# Side-chain changes in a minibinder against a bacterial globin

The target, a protozoan/cyanobacterial globin family protein from Pseudomonadota: MRALIACLSLVVATAMAPQPAAALSDDALYRALGEKAGIERVIETLLHRSLADPRIADTFEGANFERLEEKLVLQICELAGGPCVYDGLSMADSHMGQELTTAHFNALVENLRAAMAAEGVGFRAQNRLLALLAPMHRDVVTKP

The starting design, a 64-residue minibinder: QYEDYEYIIINDEDVDDEDIVDYEFIEIEFYPDDDYYDYMKWVYRYKLKDGSTLDVGIAAYEPK

The predicted pose of the binder on its target:
Amino acid sequence: MRALIACLSLVVATAMAPQPAAALSDDALYRALGEKAGIERVIETLLHRSLADPRIADTFEGANFERLEEKLVLQICELAGGPCVYDGLSMADSHMGQELTTAHFNALVENLRAAMAAEGVGFRAQNRLLALLAPMHRDVVTKP
Amino acid sequence: QYEDYEYIIINDEDVDDEDIVDYEFIEIEFYPDDDYYDYMKWVYRYKLKDGSTLDVGIAAYEPK
């Protein structure tokens, strides 16, 4: 809602103004990720890679992977401008007590980039999603 | 809860996906100062088919 308002209010066809659902401003990232089905595949690959990654596999000990996958899909979908609502805990609360490091965060991000690349997500869409995830570092990482 | 953040991506507009052969993480930077409550930047070095490299910055910051 908030991030979209300016673009929606300016849906005017001009020689230089593109528009529409203003794909680049409203749900362009969501579509570039392959919509919900694409995001589901990306998250599935992310989790498979991360469970095999000795840098971060231990951080998932005790996780309910079906629930984790569901919440990650909702989170990414909403961040990307999709039609989803994240209904999980805040980033601080969902990671409370895990003692996560910057190295853990960066390893997960590396696996996310690889998952997006494997699904054919373009480089610029990958960067956009990473930018949207960057503020969470402060709430996820307690051992910088 | 992150609605007040602003985002900057530096140098990715001139790169075609088909030209990228590899990338590496270079650095993460935190830079709180008088203008920002929070600031974070990743720098990735992309290797292109022609042997050149391009450093891409992906940053988010919360203005005061």

The site lay mainly on helices between target T102 and D139. Its middle was hydrophobic, built from target F105, V109, L130, A131, A134 and P135, and the binder laid its strands across it. Binder loops reached target F123 and R124 at one end and M91 and D139 at the other, while target R113, R128 and R138 added positive charge around the rim.

All structures and binding effects described here were computed, and none was measured. Each variant was made from the best design up to that point, called the parent.

## D17S, F30K and M40S

These three changes gave a large predicted loss and were dropped. In the parent, loop residue D17 lay against target G122 and F123 and hydrogen-bonded to the F123 backbone. Binder M40, on strand 3, covered target F105, A134 and H137, while binder F30 only grazed H137. The variant could not be placed reliably. Serine was plausibly too short to replace the methionine, but the three effects could not be separated.

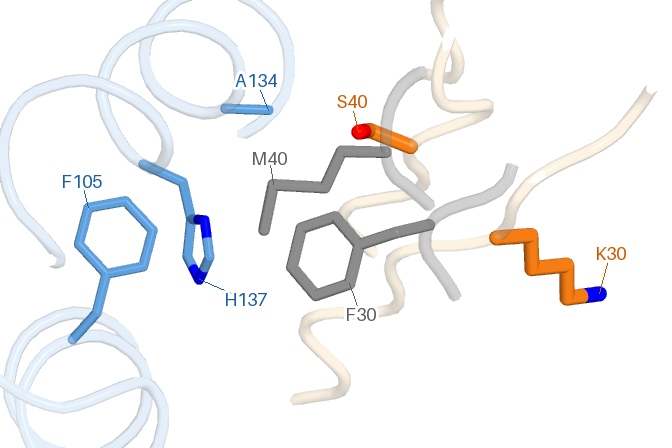
M40S and F30K laid onto the parent's pose near target F105, A134 and H137, with old side chains gray, new ones orange and target residues blue. In every panel, a dashed line is a polar contact in that particular model; the text goes by what most predictions agree on, which may be fewer bonds.

## F25K, D38Q and V56I

This set was predicted to be harmful, so the parent stood. Binder D38, on strand 3, had formed a salt bridge with target R138, binder V56 had rested on target F123, and binder F25 had skimmed target N106. No trustworthy pose emerged. Neutral glutamine cannot keep a salt bridge, which was one possible cause.

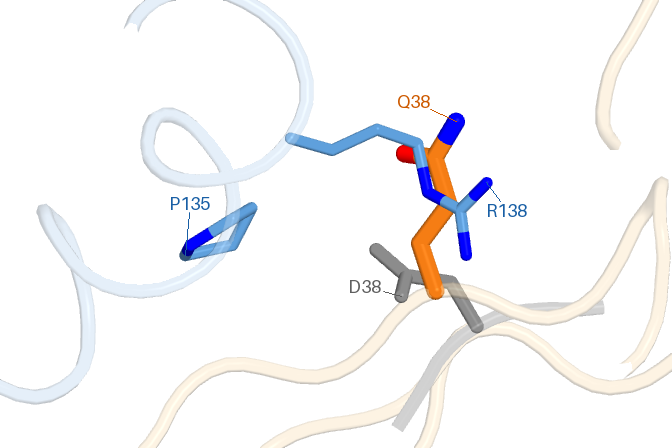
D38Q laid onto the parent's pose, with target P135 and R138.

## D12E and F30Y

The pair was predicted to be harmless but offered no advantage, and it was not kept. Like the aspartate before it, loop residue E12 hydrogen-bonded to target N127, but it traded contact with target F123 for a salt bridge and a backbone hydrogen bond to R124. On strand 2, Y30 sat more fully against target H137. Elsewhere the binder lost some packing on target A131 and P135, which may have offset these additions.

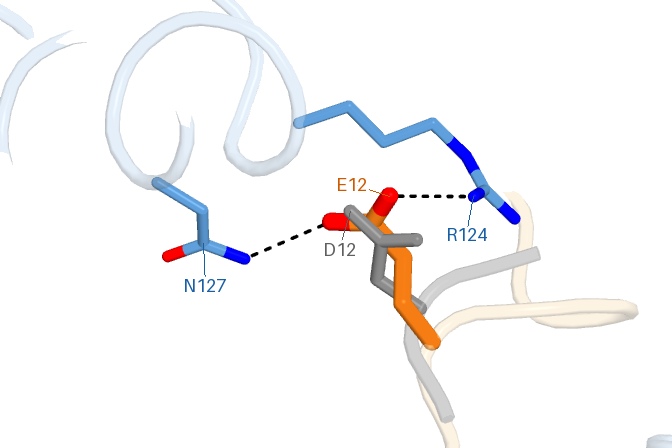
D12E with target R124 and N127, the parent overlaid on the new pose.

## Y46W and I58Q

Together these were expected to hurt badly, and both were discarded. Binder Y46, on strand 3, had hydrogen-bonded to target R113 and leaned on F123. On strand 4, I58 had nestled against target N127, L130 and A131. The variant's placement was uncertain, but losing the tyrosine hydroxyl and putting an amide over a largely nonpolar patch were both plausible costs.

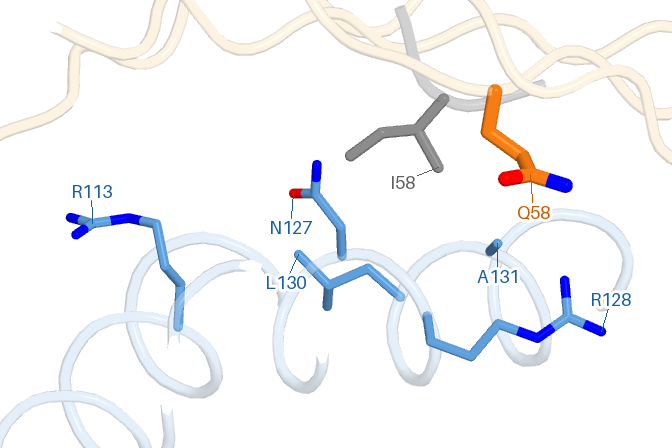
I58Q with target R113, N127, R128, L130 and A131.

## F25N and Y46M

A large predicted loss followed, leaving the parent unchanged. Binder F25 had made only glancing contact with target N106, whereas binder Y46 had linked target R113 and F123. There was no dependable pose to inspect. Both variants lacking Y46 fared very poorly, which suggested that its ring and hydroxyl mattered, although it was never changed alone.

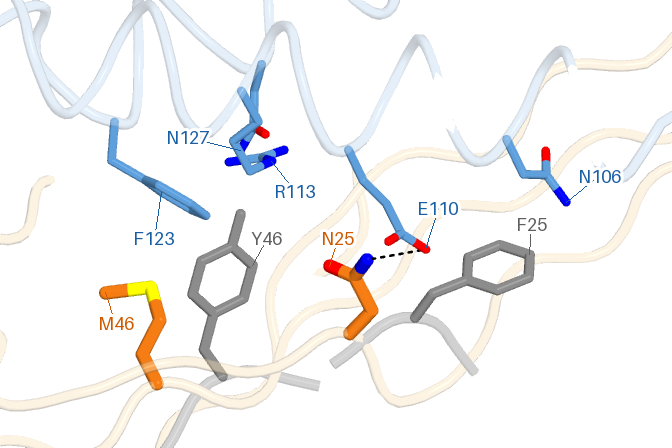
Y46M and F25N with target N106, E110, R113 and F123.

## K41Y and Y44W

These strand 3 changes brought a predicted gain, and the variant became the parent. Binder Y44 had touched target R113 and L130, and W44 kept both while extending to V109 and E110. Neither lysine nor tyrosine at binder position 41 made steady contact. The broader indole, covering more of the helical surface, was the likelier contributor, though no variant isolated it.

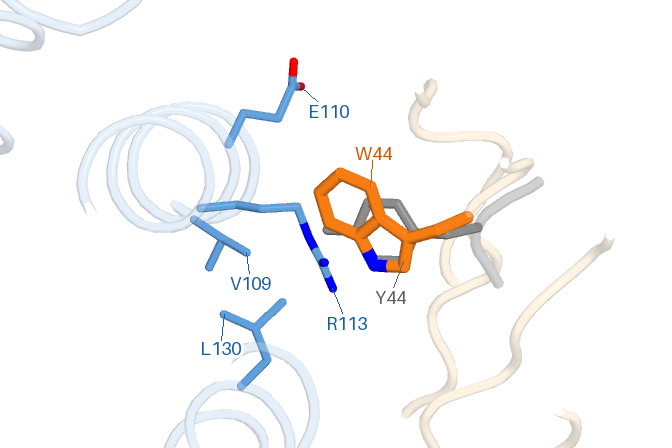
Y44W with target V109, E110, R113 and L130.

## V15I and M40L

This combination was predicted to be tolerated, without benefit, and was set aside. Loop residue I15 still met target F123 but lacked valine's backbone hydrogen bond to R124. Binder L40 kept target A134 and let go of H137. The pose shifted, and binder D12 and D14 made new contacts with target R124, perhaps in compensation.

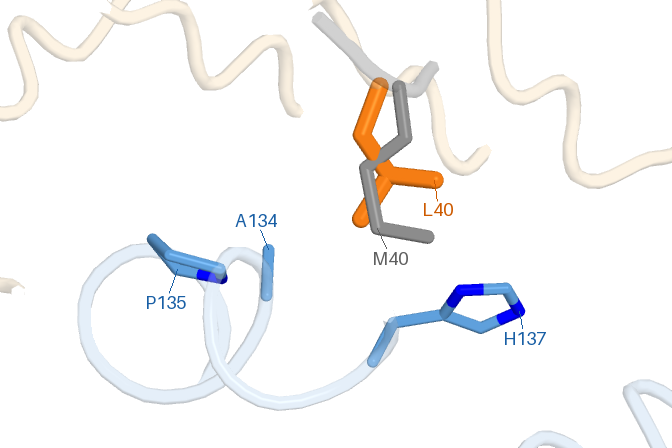
M40L with target A134, P135 and H137, the parent overlaid on the new pose.

## I9V and Y23F

The result was a predicted loss, so neither change carried forward. On strand 1, I9 had spanned target N127, R128 and A131, but valine reached only N127. On strand 2, F23 kept the contact with target R113 and added F123. The shortened side chain at position 9 therefore looked the more probable cause.

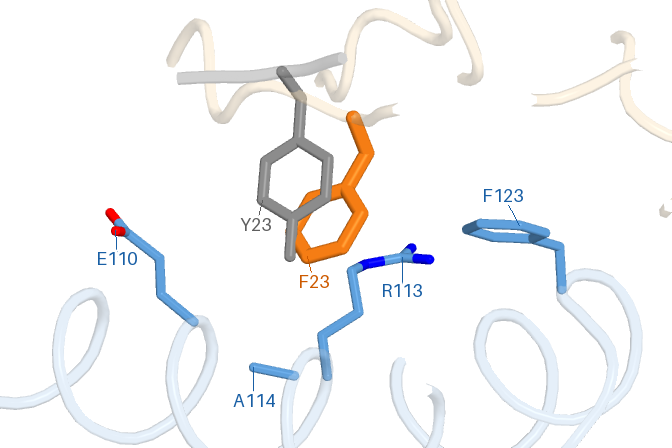
Y23F with target E110, R113, A114 and F123.

## Y5F

Removing this hydroxyl was predicted to be neutral, and the parent kept its tyrosine. Loop residue Y5 had rested on target P135 and hydrogen-bonded to R138. F5 touched both but could not make that bond. In a shifted pose, the backbones of binder F5 and Y7 paired with those of target A21 and Q19, apparently an even exchange.

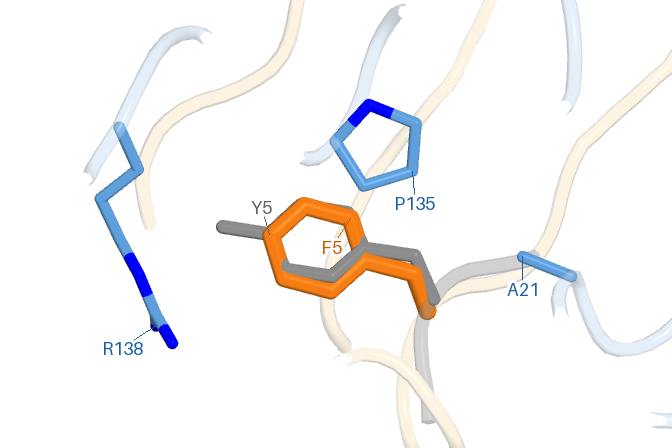
Y5F with target A21, P135 and R138, the parent overlaid on the new pose.

## I9E

Glutamate here was predicted to be damaging and was not adopted. The isoleucine's packing against target N127, R128 and A131 disappeared, and E9 found no stable partner. Binder Q1 and Y2 also lost contacts. An arginine nearby did not guarantee a salt bridge: target R128 seemed to serve this position as a packing surface instead.

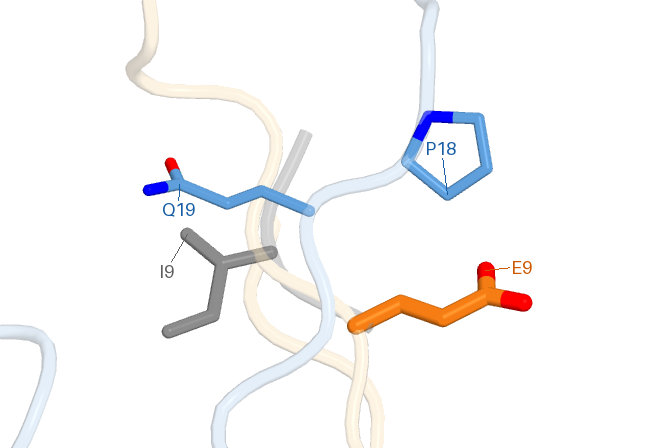
I9E with target P18 and Q19, the parent overlaid on the new pose.

## F25L

This single change was predicted to be advantageous and entered the parent. On strand 2, leucine met target N106 and E110, just as phenylalanine had, so the local contacts did not explain the gain. Elsewhere, binder Y7, Y23 and F30 picked up target P135, F123 and F105 respectively, while some other packing was lost. The smaller side chain may have let the sheet settle differently.

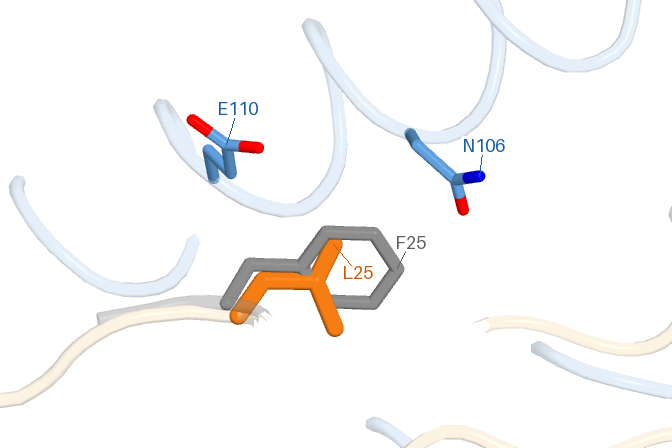
F25L with target N106 and E110, the parent overlaid on the new pose.

## I9L and I58L

The two leucines were predicted to be severely damaging, and the isoleucines stayed. Binder L58 retained target N127, L130 and A131, but binder L9 kept only N127, losing R128 and A131. Binder Y7 and M40 also came off target P135. Every replacement at position 9 had now lost the contact with target R128, suggesting a need for isoleucine's particular shape, although a cost from L58 could not be excluded.

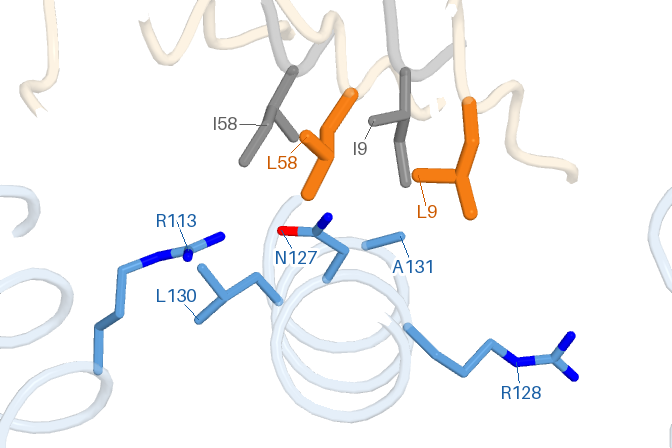
I58L and I9L with target N127, R128, L130 and A131.

## I28S and F30Y

This strand 2 pair was expected to help, and both changes were carried forward. Binder S28 replaced nonpolar contact with target N106 by a hydrogen bond, a natural match for an amide. Binder Y30 kept target H137, left F105 and reached R138 and P144. As the pose shifted, binder M40 took up target F105 and H137. F30Y had earlier appeared in a neutral pair, so the gain might have depended on the serine or on the combination.

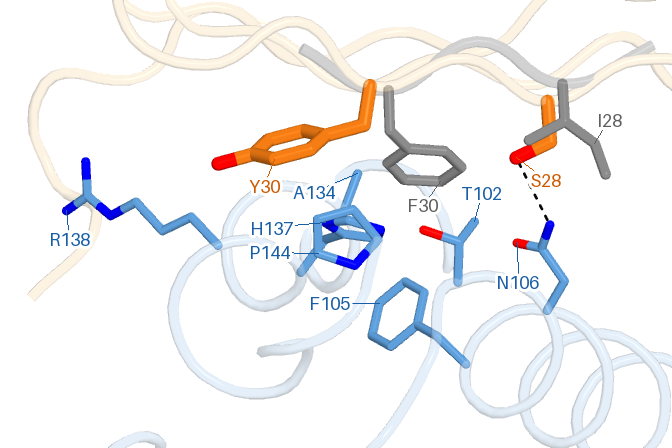
F30Y and I28S with target F105, N106, H137, R138 and P144.

## Y2E and Y39W

The predicted loss was large, and the variant was dropped. Loop residue Y2 had fitted among target M91, P135, M136, R138 and D139, hydrogen-bonding to the last. E2 merely brushed target L79. Binder position 39, on strand 3, made no lasting contact in either form. Losing the tyrosine at position 2 was the likely problem, possibly compounded by repulsion between glutamate and target D139.

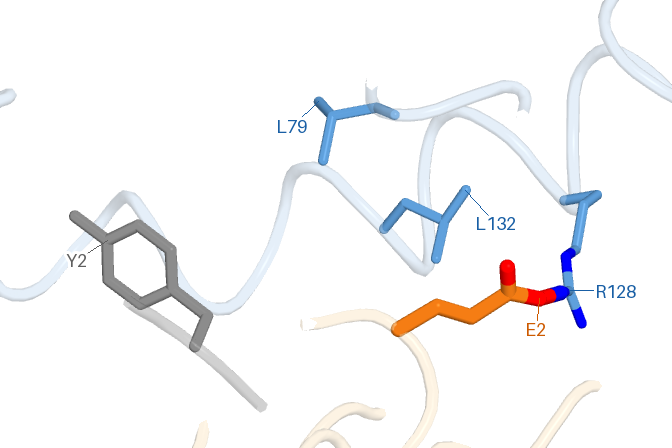
Y2E with target L79, R128 and L132, the parent overlaid on the new pose.

## Y5F, D12E and E62I

The three together were predicted to be helpful and formed the new parent. In a shifted pose, binder F5 left target R138, lay among A21, A131, L132 and P135, and paired its backbone with that of A21. Binder E12 kept its hydrogen bonds to target R124 and N127, adding packing on R124 and a salt bridge to R128. On strand 4, E62I exchanged a salt bridge with target R138 for contact with P135.

Y5F alone and D12E alongside F30Y had both been neutral in earlier parents. The gain could thus have come from I62, from the changes acting together, or from the altered background.

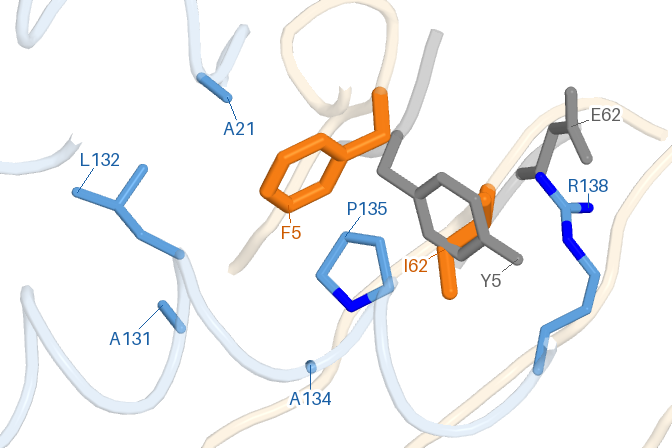
Y5F and E62I with target A21, A131, L132, P135 and R138.

## L25V

Valine was expected to hurt, so leucine remained. Binder L25 had touched both target N106 and E110, whereas V25 reached only E110, and the binder's loop contacts around target F123 and R124 were reshuffled. Taken with F25L, this suggested a preferred size, with phenylalanine too bulky and valine too short.

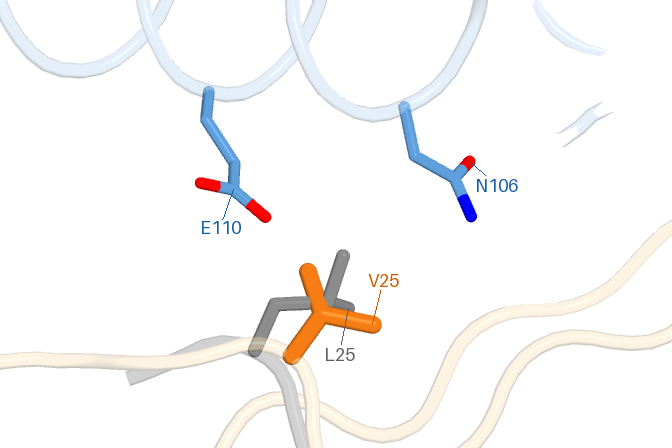
L25V with target N106 and E110.

## I8K

Lysine was predicted to be tolerated but no better, and it was not kept. On strand 1, I8 had lain against target M16. K8 preserved that contact, added target A17 and hydrogen-bonded to the M16 backbone. Its long aliphatic stem probably stood in for isoleucine.

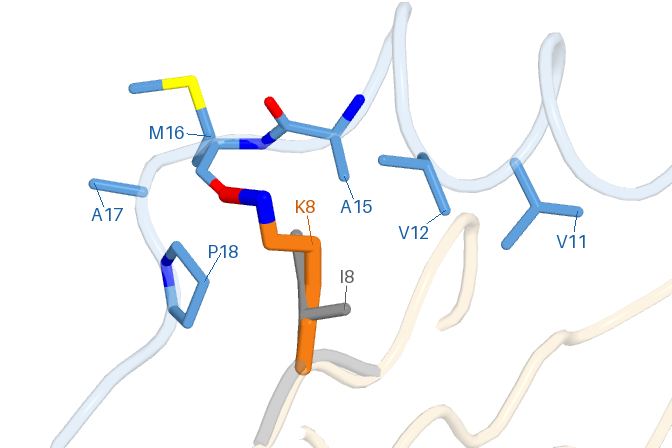
I8K with target A15, M16, A17 and P18.

## The resulting design

The best design overall: QYEDFEYIIINEEDVDDEDIVDYELIESEYYPDDDYYDYMYWVWRYKLKDGSTLDVGIAAYIPK

It carried Y5F, D12E, F25L, I28S, F30Y, K41Y, Y44W and E62I. Together they gave a large predicted gain over the start, with a confidently modelled interface that also took in the target's N-terminal segment.

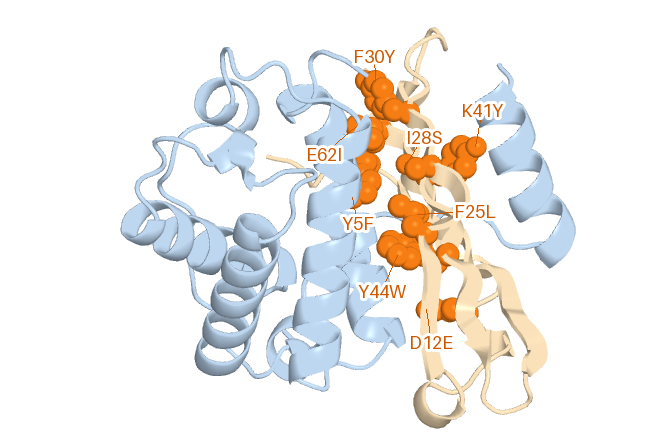
The whole final complex, with the target pale blue, the binder pale orange and the side chains that differ from the start as orange spheres.

## What this target wants from a binder

The predictions favored a sheet with a large nonpolar face over the target's helices. Binder M40, W42, W44 and I58 covered the patch formed by target F105, V109, L130, A131 and A134, although W42 was never varied. Shape appeared to matter as much as hydrophobicity, with isoleucine preferred at binder position 9, against target N127 and R128, and leucine at position 25, across target N106 and E110.

Around that core, the favored designs kept tyrosines that both packed and hydrogen-bonded: binder Y2 beside target P135 and D139, and binder Y46 between target R113 and F123. They also kept acidic groups near the arginine rim, at binder positions 12, 17 and 38. A small hydrogen-bonding residue at binder position 28, tyrosine at 30 and nonpolar side chains at 5 and 62 were favored in combinations, while position 8 accepted either isoleucine or lysine.

The predictions argued most directly against glutamate at binder position 9 and valine at 25. On the less direct evidence of combined changes, they also discouraged replacing binder Y2, I9, Y46 or I58, removing the charge of D17 or D38, and cutting M40 down to a small polar residue.